Mutations in a minibinder designed against 3-hydroxyacyl-ACP dehydratase

The starting design is a 69-residue minibinder that lays two helices and a loop against 3-hydroxyacyl-ACP dehydratase from Enterobacterales. All structures and binding changes described here are computed from predicted interfaces, not measured.

Target sequence: MQIDTQNNIGMIGGNPHRFPMVLVDRIIQNDSKVITEKFVSLNDYEFRYANFTNLHEFVYPEWLVVESFFQSAGLFLNCAERDLSPYVISCKNIQFQRAIIAGEIIQHHVFLDVQKDSFIIVSGKSKVCEETVVSYQQVWLGFQQRESQHG

Starting design: MKVKVKIKNSVPIFEAMYELSKLFSREEQREILVNFLEAISENRLSGGKPVTRTLKFPKSGKSLTFTIE

Predicted complex (target, then binder):
Amino acid sequence: MQIDTQNNIGMIGGNPHRFPMVLVDRIIQNDSKVITEKFVSLNDYEFRYANFTNLHEFVYPEWLVVESFFQSAGLFLNCAERDLSPYVISCKNIQFQRAIIAGEIIQHHVFLDVQKDSFIIVSGKSKVCEETVVSYQQVWLGFQQRESQHG
Amino acid sequence: MKVKVKIKNSVPIFEAMYELSKLFSREEQREILVNFLEAISENRLSGGKPVTRTLKFPKSGKSLTFTIE
């Protein structure tokens, strides 16, 4: 099976907070440091096939936690206001401490370590009730012109 | 099950993971994510040279081959 994911990017108009999925529910702080929240609801799309009698089916996927962190880090880029699309250049050494389940609130803490004209480097933590559940040491984020749909 | 995919390096990781999450368990998805991130880094450091990784999952008998280009 071959998967071509380019068309999914264009369906919502190119804003990474909207396409294909918005994974930031609140912005708590957006200045020299970014703090955001993602509510993990029983009604989240990822749980659409979960059986309520099997609680392990309500474990939130780790890749969605990471993507939520990336969307939060993208706030340092102001891509929506600049008609740009952020993307991950490099991300290594993500540390996962424990699973996150429905009913929990993920709070991302993003620190801007380096800012250049064409990229940023961030670090941070995803926390639940002040417990660090994911750590990020060096995430390189770049941006490019948002591909416009003209018609 | 053997899955093969080609992924453009401009595609957000979450889009690739979204489609693959339908086919692989949570445990398998962590391994896929880590390898995607490493392959994307390798592709970018080489100036766009295609990177192919093959993952085999003995417990399920599944495998995944993906190329970042």
């Amino acid at each position: 099976m071959q998967i071509d994911t380019q068309n999914n990017i264009g369906m919502i108009g190119g804003n990474p907070h909207r396409f294909p999925m918005v994974l930031v529910d609140r912005i708590i702080q957006n200045d020299s440091k970014v703090i955001t929240e993602k509510f993990v609801s029983l009604n989240d799309y990822e749980f659409r096939y979960a059986n309520f009698t099997n609680l392990h089916e309500f474990v939130y996927p780790e890749w969605l936690v990471v993507e939520s962190f990336f969307q939060s880090a993208g706030l340092f880029l102001n891509c929506a206001e600049r008609d740009l699309s952020p993307y991950v250049i490099s991300c290594k050494n993500i540390q996962f401490q424990r699973a996150i389940i429905a009913g929990e609130i993920i709070q991302h803490h993003v620190f801007l370590d380096v800012q250049k004209d064409s990229f940023i480097i961030v670090s941070g933590k995803s926390k639940v009730c002040e417990e660090t559940v994911v750590s990020y040491q060096q995430v390189w984020l770049g941006f490019q012109q948002r591909e416009s749909q003209h018609g | 099950m053997k899955v093969k995919v080609k992924i453009k390096n401009s595609v957000p990781i979450f889009e690739a993971m979204y489609e693959l999450s339908k086919l692989f368990s949570r445990e398998e998805q962590r391994e896929i994510l880590v390898n995607f991130l490493e392959a994307i880094s390798e592709n970018r450091l080489s100036g766009g040279k295609p990177v192919t990784r093959t993952l085999k999952f003995p417990k399920s008998g599944k495998s995944l081959t993906f190329t970042i280009e």

From the binder's first helix, Phe14, Met17, Tyr18 and Ser21 gather around target Trp63, joined by Gln29 and Leu33 from the second. The second helix also pairs Arg30 with target Glu62, then runs along the target strand spanning Tyr87 to Cys91. Each mutant is built on and compared with the current lead, initially this design. Mutations always refer to the binder.

The first mutant combines p.Ile13Met and p.Leu33Arg. Ile13, in the first helix, rests on target Val88, while Leu33 lies against target Trp63 and Val66. For binding, the pair is predicted to be very harmful, and it is dropped. The mutant cannot be placed reliably on the target. Pushing a charge into the nonpolar surroundings of position 33 is a plausible cause, although the methionine may contribute.

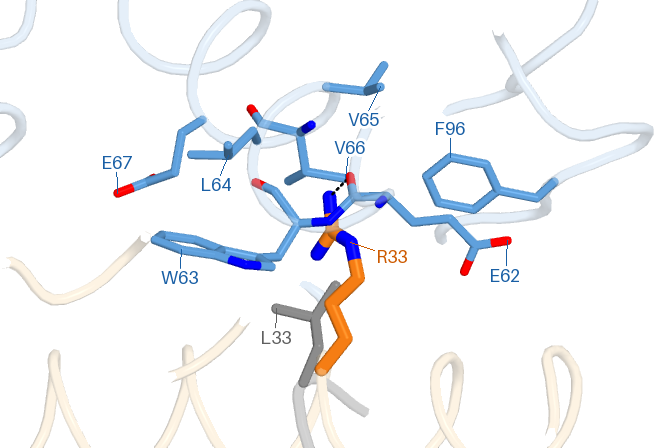
Close-up of p.Leu33Arg, with the old side chain gray, the new one orange, and target residues including Trp63 and Val66 blue. Throughout, dashed lines are the polar contacts of just the one model drawn; the text counts only contacts that most of the models share.

The mutation p.Leu37Ile alters a second-helix residue that touches target Phe70 and Cys91. It leaves the design a weaker predicted binder, so leucine stays. No dependable binding orientation emerges. Isoleucine is similarly hydrophobic but branches closer to the backbone, which suggests that side-chain shape or helix preference matters here.

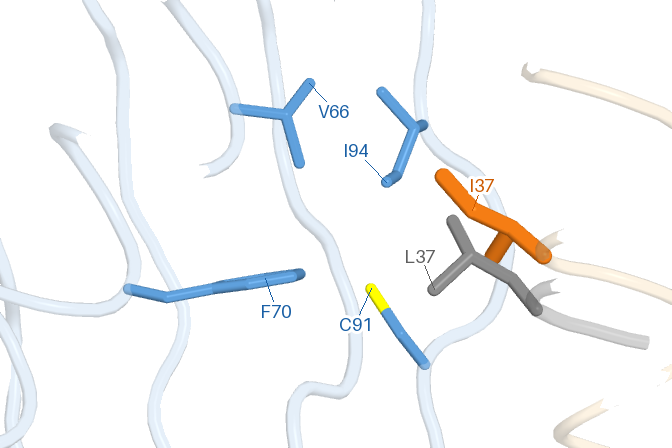
The p.Leu37Ile site with target Val66, Phe70, Cys91 and Ile94.

In the loop before the first helix, p.Ser10Asn replaces a serine that only grazes target Gln6 and Gln144. Relative to the current lead, the mutant is predicted to bind better, and it takes over. Asn10 lies against target Tyr87 and Gln144, hydrogen-bonding to the latter through both backbone and side chain. The binder also shifts: its Leu37 and Ile40 reach target Val88, while Leu37 leaves target Phe70. The longer amide may help anchor the loop, though the repositioning could also matter.

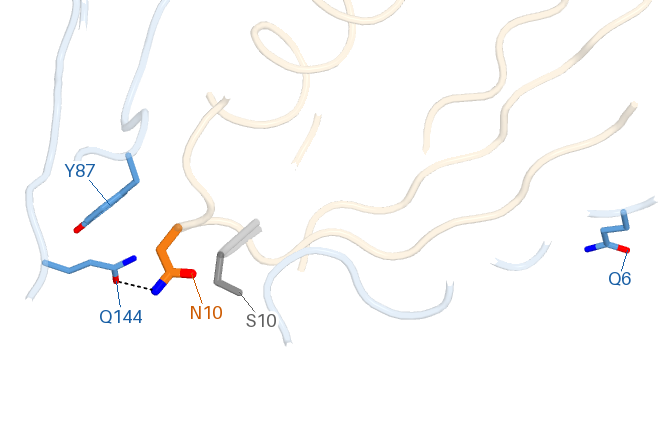
The p.Ser10Asn site with target Gln6, Tyr87 and Gln144.

The next mutant carries p.Glu15Phe and p.Met17Pro in the first helix. Glu15 makes only glancing contact with target Ile12, Gly13 and Pro16, whereas Met17 sits on target Trp63. The binder bearing both is expected to hold the target far less well than the current lead, and neither is kept. Its placement is uncertain. Proline lacks the backbone hydrogen that a helix needs and may distort this one, but its effect cannot be separated from that of the phenylalanine.

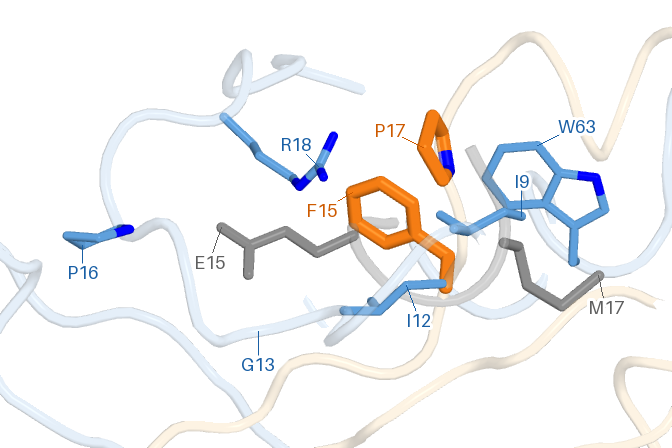
The p.Glu15Phe and p.Met17Pro mutant overlaid on the earlier pose, near target Ile12, Gly13, Pro16 and Trp63.

In the second helix, p.Arg30Leu replaces an arginine that forms a salt bridge with target Glu62 and leans on target Phe96. Following this mutation, modelled binding is much weaker, and Arg30 is retained. No well-defined complex results. Leucine offers a nonpolar surface but neither the charge nor the reach of arginine, so the lost salt bridge is a likely cause.

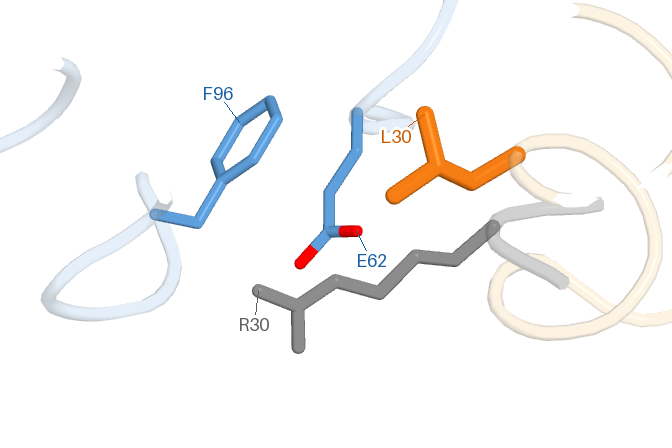
The p.Arg30Leu site with target Glu62 and Phe96.

At the same position, p.Arg30Glu reverses the charge of the side chain that meets target Glu62 and Phe96. Its computed effect on binding is strongly unfavorable, and the lead stands. The binder again finds no reliable placement. Glutamate would probably repel target Glu62, and because neutral leucine also fares badly, the site appears to need what arginine supplies and not merely the absence of repulsion.

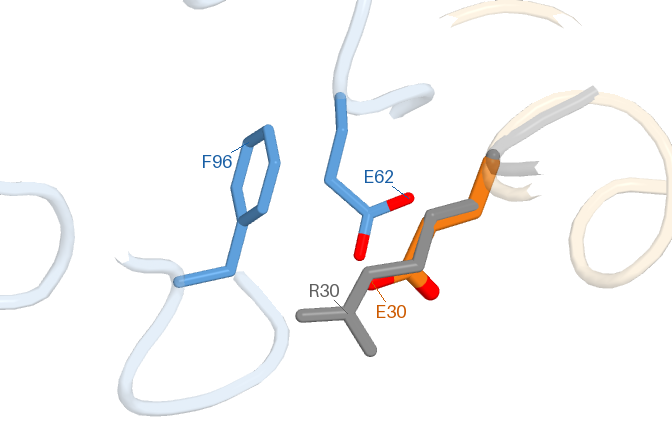
The p.Arg30Glu mutant overlaid on the earlier pose, beside target Glu62 and Phe96.

Two second-helix mutations, p.Gln29Leu and p.Arg44Phe, come together. Gln29 touches and hydrogen-bonds to target Trp63, and Arg44 rests on target Ile89. For predicted binding, the pair is beneficial, and both enter the lead. Leu29 stays against target Trp63 without the hydrogen bond, while Phe44 covers target Ile89, Ser90 and Trp140. Elsewhere, binder Arg26 gains a salt bridge to target Glu62, and binder Ile13 loses target Phe70 and Val88. Both new side chains plausibly suit their largely nonpolar partners, but this mutant cannot divide the credit.

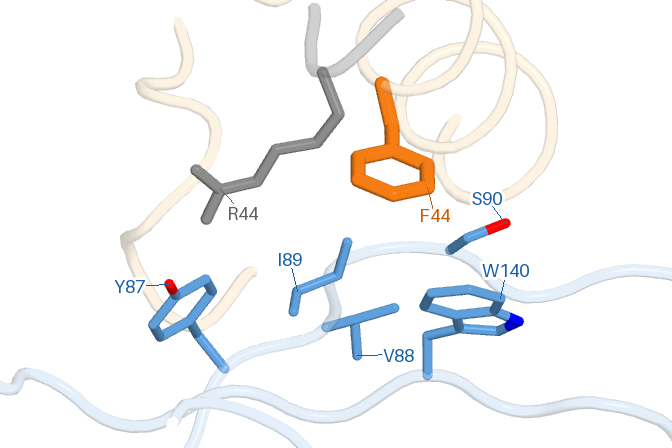
The p.Arg44Phe site with target residues including Ile89, Ser90 and Trp140.

Another mutant joins p.Tyr18Lys to the reversion p.Phe44Arg. In the current lead, Tyr18 contacts target Phe19 and Trp63, and Phe44 contacts target Ile89, Ser90 and Trp140. The mutations leave a far weaker predicted binder and are discarded. The complex is too uncertain to assign new contacts. Each swaps an aromatic ring for a flexible, charged chain beside hydrophobic target residues, so either or both could be responsible.

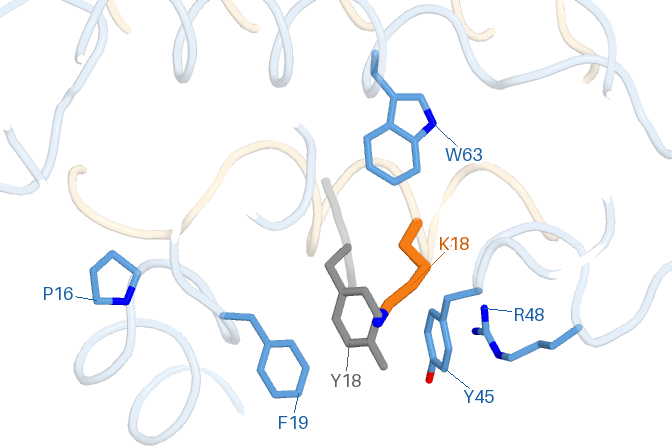
The p.Tyr18Lys site with target residues including Phe19, Tyr45 and Trp63.

The mutation p.Leu33Asp changes the leucine lying against target Trp63 and Val66. Relative to the current lead, this mutant is expected to bind far worse, and it is set aside. It has no trustworthy docked position. Burying a short carboxylate against nonpolar side chains is probably costly. The earlier mutant containing Arg33 is consistent with a site that dislikes either charge, although it carries a second mutation.

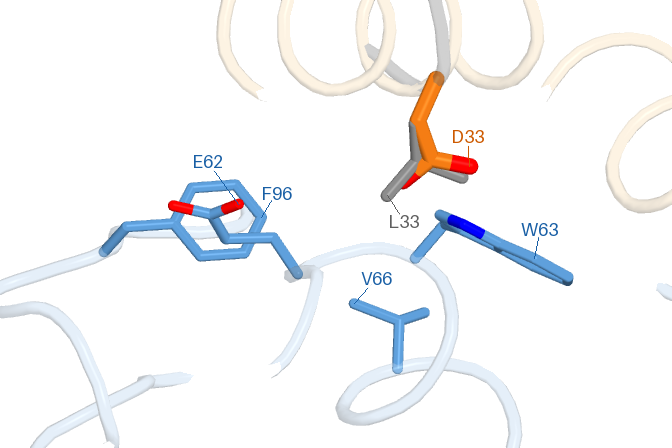
The p.Leu33Asp mutant overlaid on the earlier pose, with target Glu62, Trp63, Val66 and Phe96.

Farther along the second helix, p.Ser41Thr adds a methyl group. Ser41 touches target Ser90 and Lys92 and hydrogen-bonds to target Ser90 and the backbone of target Cys91. The binder bearing threonine is predicted to hold the target better, and it becomes the current lead. Thr41 keeps the bond to Cys91 and the contact with Lys92, but not the bond to Ser90. No added contact explains the gain, though the branched side chain may hold its hydroxyl more steadily.

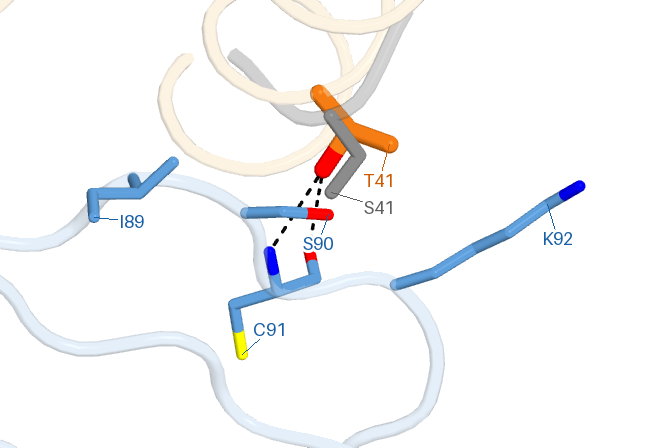
The p.Ser41Thr site with target Ile89, Ser90, Cys91 and Lys92.

The mutations p.Asn10Tyr and p.Ser21Glu alter the loop and first helix together. Asn10 rests on target Tyr87 and bonds through its backbone to target Gln144, while Ser21 touches target Trp63. Following these mutations, computed binding is much weaker, and neither is adopted. Tyr10 keeps the backbone bond but lies against target Gln144 instead of Tyr87. Glu21 remains on target Trp63 and forms a salt bridge with target Arg48. The binder shifts, and its Arg26 loses target Pro61 and the salt bridge to target Glu62. The larger side chains may displace the binder at a cost that the new ion pair cannot repay.

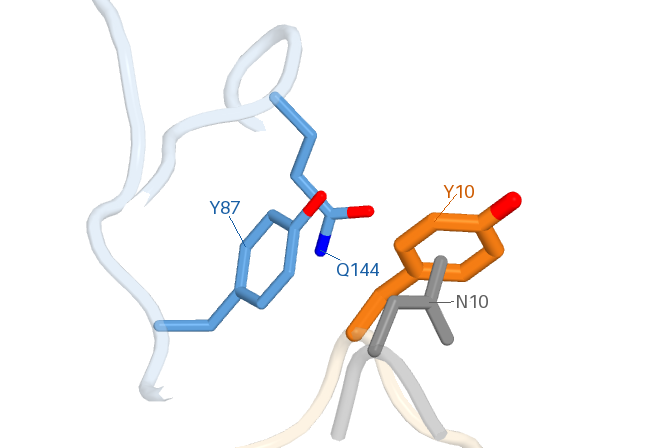
The p.Asn10Tyr site with target Tyr87 and Gln144.

The next pair is p.Pro12Ser in the loop and p.Glu38Gln in the second helix. Pro12 only brushes target Pro86, Tyr87 and Gln144, as Glu38 does target Cys91. The predicted effect on binding is favorable, and both are carried forward. Ser12 makes slight contact with target Glu67, Pro86 and Tyr87, and Gln38 has no consistent partner. Binder Asn10 loses its backbone bond to target Gln144, and binder Leu37 loses target Ile94. These contacts do not explain the improvement.

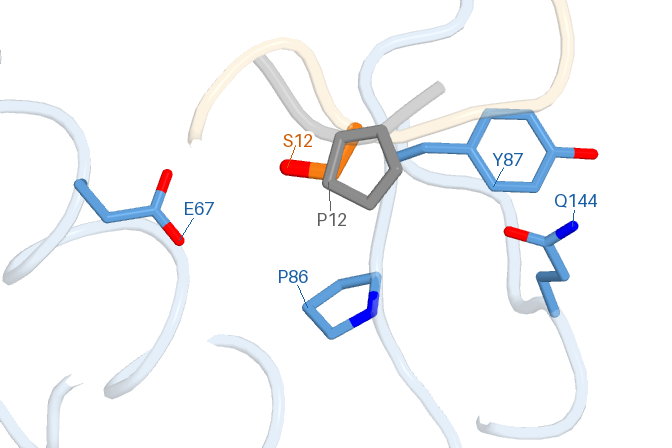
The p.Pro12Ser site with target Glu67, Pro86, Tyr87 and Gln144.

The mutation p.Phe44Pro replaces the ring that covers target Ile89, Ser90 and Trp140. For modelled binding, it is very harmful, and Phe44 remains. Pro44 scarcely reaches target Ile89 and misses the other two. The loss of packing surface is a likely cause, perhaps compounded by proline straining the second helix.

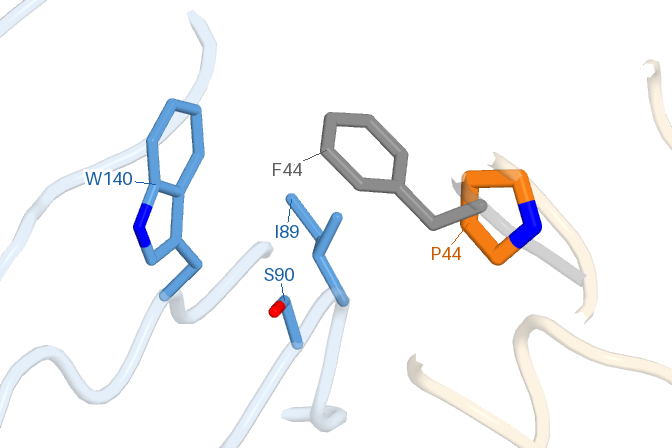
The p.Phe44Pro site with target Ile89, Ser90 and Trp140.

In the first helix, p.Phe14Glu is paired with p.Glu19Arg. Phe14 sits among target Met21, Trp63 and Glu67, whereas Glu19 has no persistent target contact. The pair leaves the design a weaker predicted binder and is not kept. Glu14 touches target Pro20 and Met21 and hydrogen-bonds to the backbone of the latter, but it loses target Trp63 and brings its negative charge near target Glu67. Arg19 finds no steady partner, and binder Asn10 regains hydrogen bonds to target Gln144. Lost aromatic packing and repulsion at position 14 probably outweigh the added bonds, although that mutation is not tested alone.

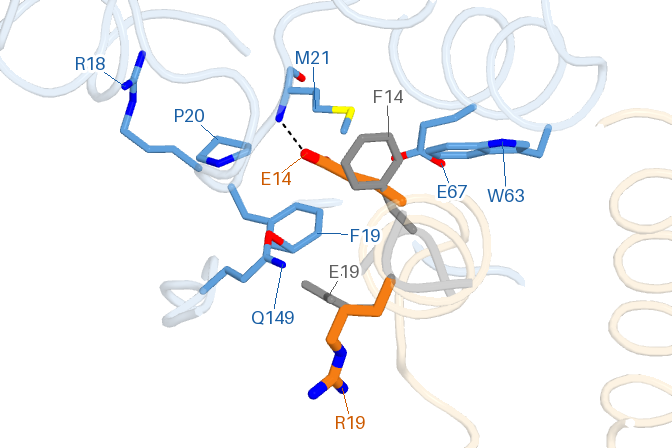
The p.Phe14Glu and p.Glu19Arg sites with target residues including Pro20, Met21, Trp63 and Glu67.

The reversion p.Phe44Arg is now made alone, at the residue contacting target Ile89, Ser90 and Trp140. Relative to the current lead, the mutant is predicted to bind far worse, so phenylalanine stays. Arg44 still reaches target Ile89 and Trp140 but no longer Ser90. Reaching this patch is apparently not enough, and a flat, uncharged ring probably covers it better. This isolates a preference for Phe44 and suggests that it contributes to the earlier gain alongside Leu29, whose own value remains unknown.

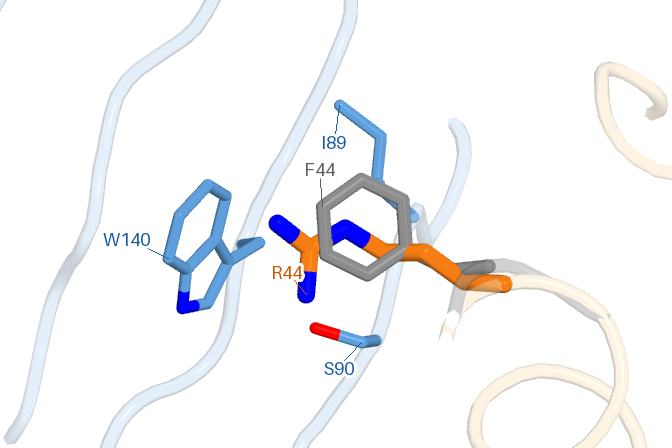
The p.Phe44Arg site with target Ile89, Ser90 and Trp140.

The mutations p.Ser12Ile and p.Tyr18Leu are made together. Ser12 skims target Glu67, Pro86 and Tyr87, and Tyr18 lies against target Tyr45 and Trp63. The binder bearing both is expected to hold the target much less well than the current lead, and it is dropped. Ile12 has no stable contact, and Leu18 keeps Trp63 but loses Tyr45. The binder shifts, and its Ile40 leaves target Val88 and Ile89. A ring at position 18 may help seat the binder, as the Lys18 mutant also hints, but neither isolates that position.

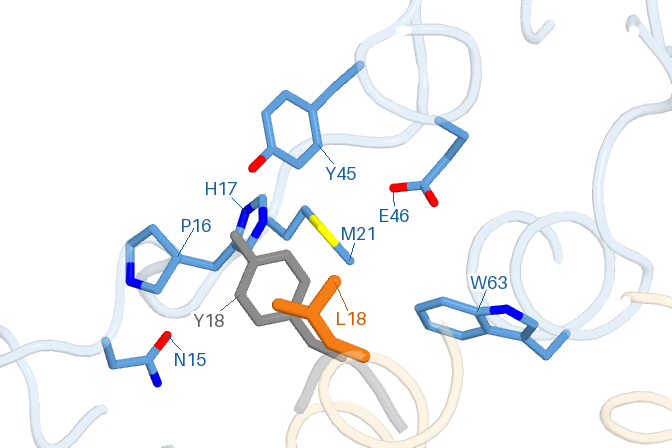
The p.Tyr18Leu site with target residues including Pro16, Tyr45 and Trp63.

The best design overall carries p.Ser10Asn, p.Pro12Ser, p.Gln29Leu, p.Glu38Gln, p.Ser41Thr and p.Arg44Phe. It is predicted to bind far better than the starting design, and its interface is modelled with confidence.

Final design: MKVKVKIKNNVSIFEAMYELSKLFSREELREILVNFLQAITENFLSGGKPVTRTLKFPKSGKSLTFTIE

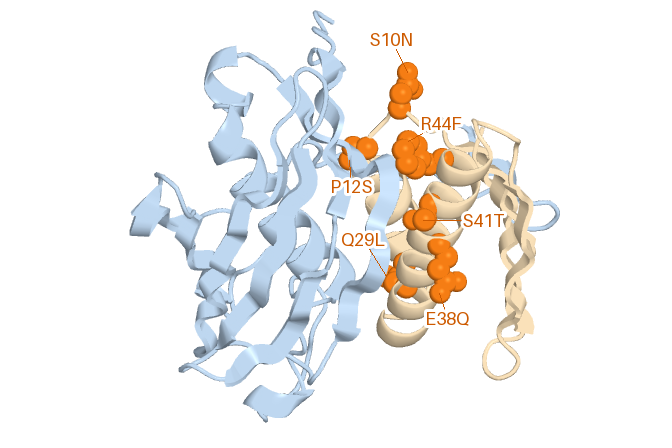
The whole final complex, with the target pale blue, the binder pale orange, and side chains that differ from the start as orange spheres.

Against this target, the predictions favor a largely nonpolar cradle around target Trp63, built from binder Phe14, Met17, Tyr18, Leu29 and Leu33, with a small serine at position 21. Beside it, they favor positive charge facing target Glu62, supplied by binder Arg30 and accompanied by Arg26. Along the target strand, they favor binder leucine over isoleucine at 37, threonine at 41 bonding to the backbone of target Cys91, and phenylalanine at 44 over target Ile89 and Trp140. In the binder's loop, asparagine is preferred at 10, next to target Tyr87. Single mutations support the choices at 10, 30, 33, 37, 41 and 44, while the rest depend on paired mutations or contacts alone. The predictions argue against removing Arg30, putting charges at the nonpolar contact positions, placing proline in either helix, and trading aromatic packing for extra hydrogen bonds.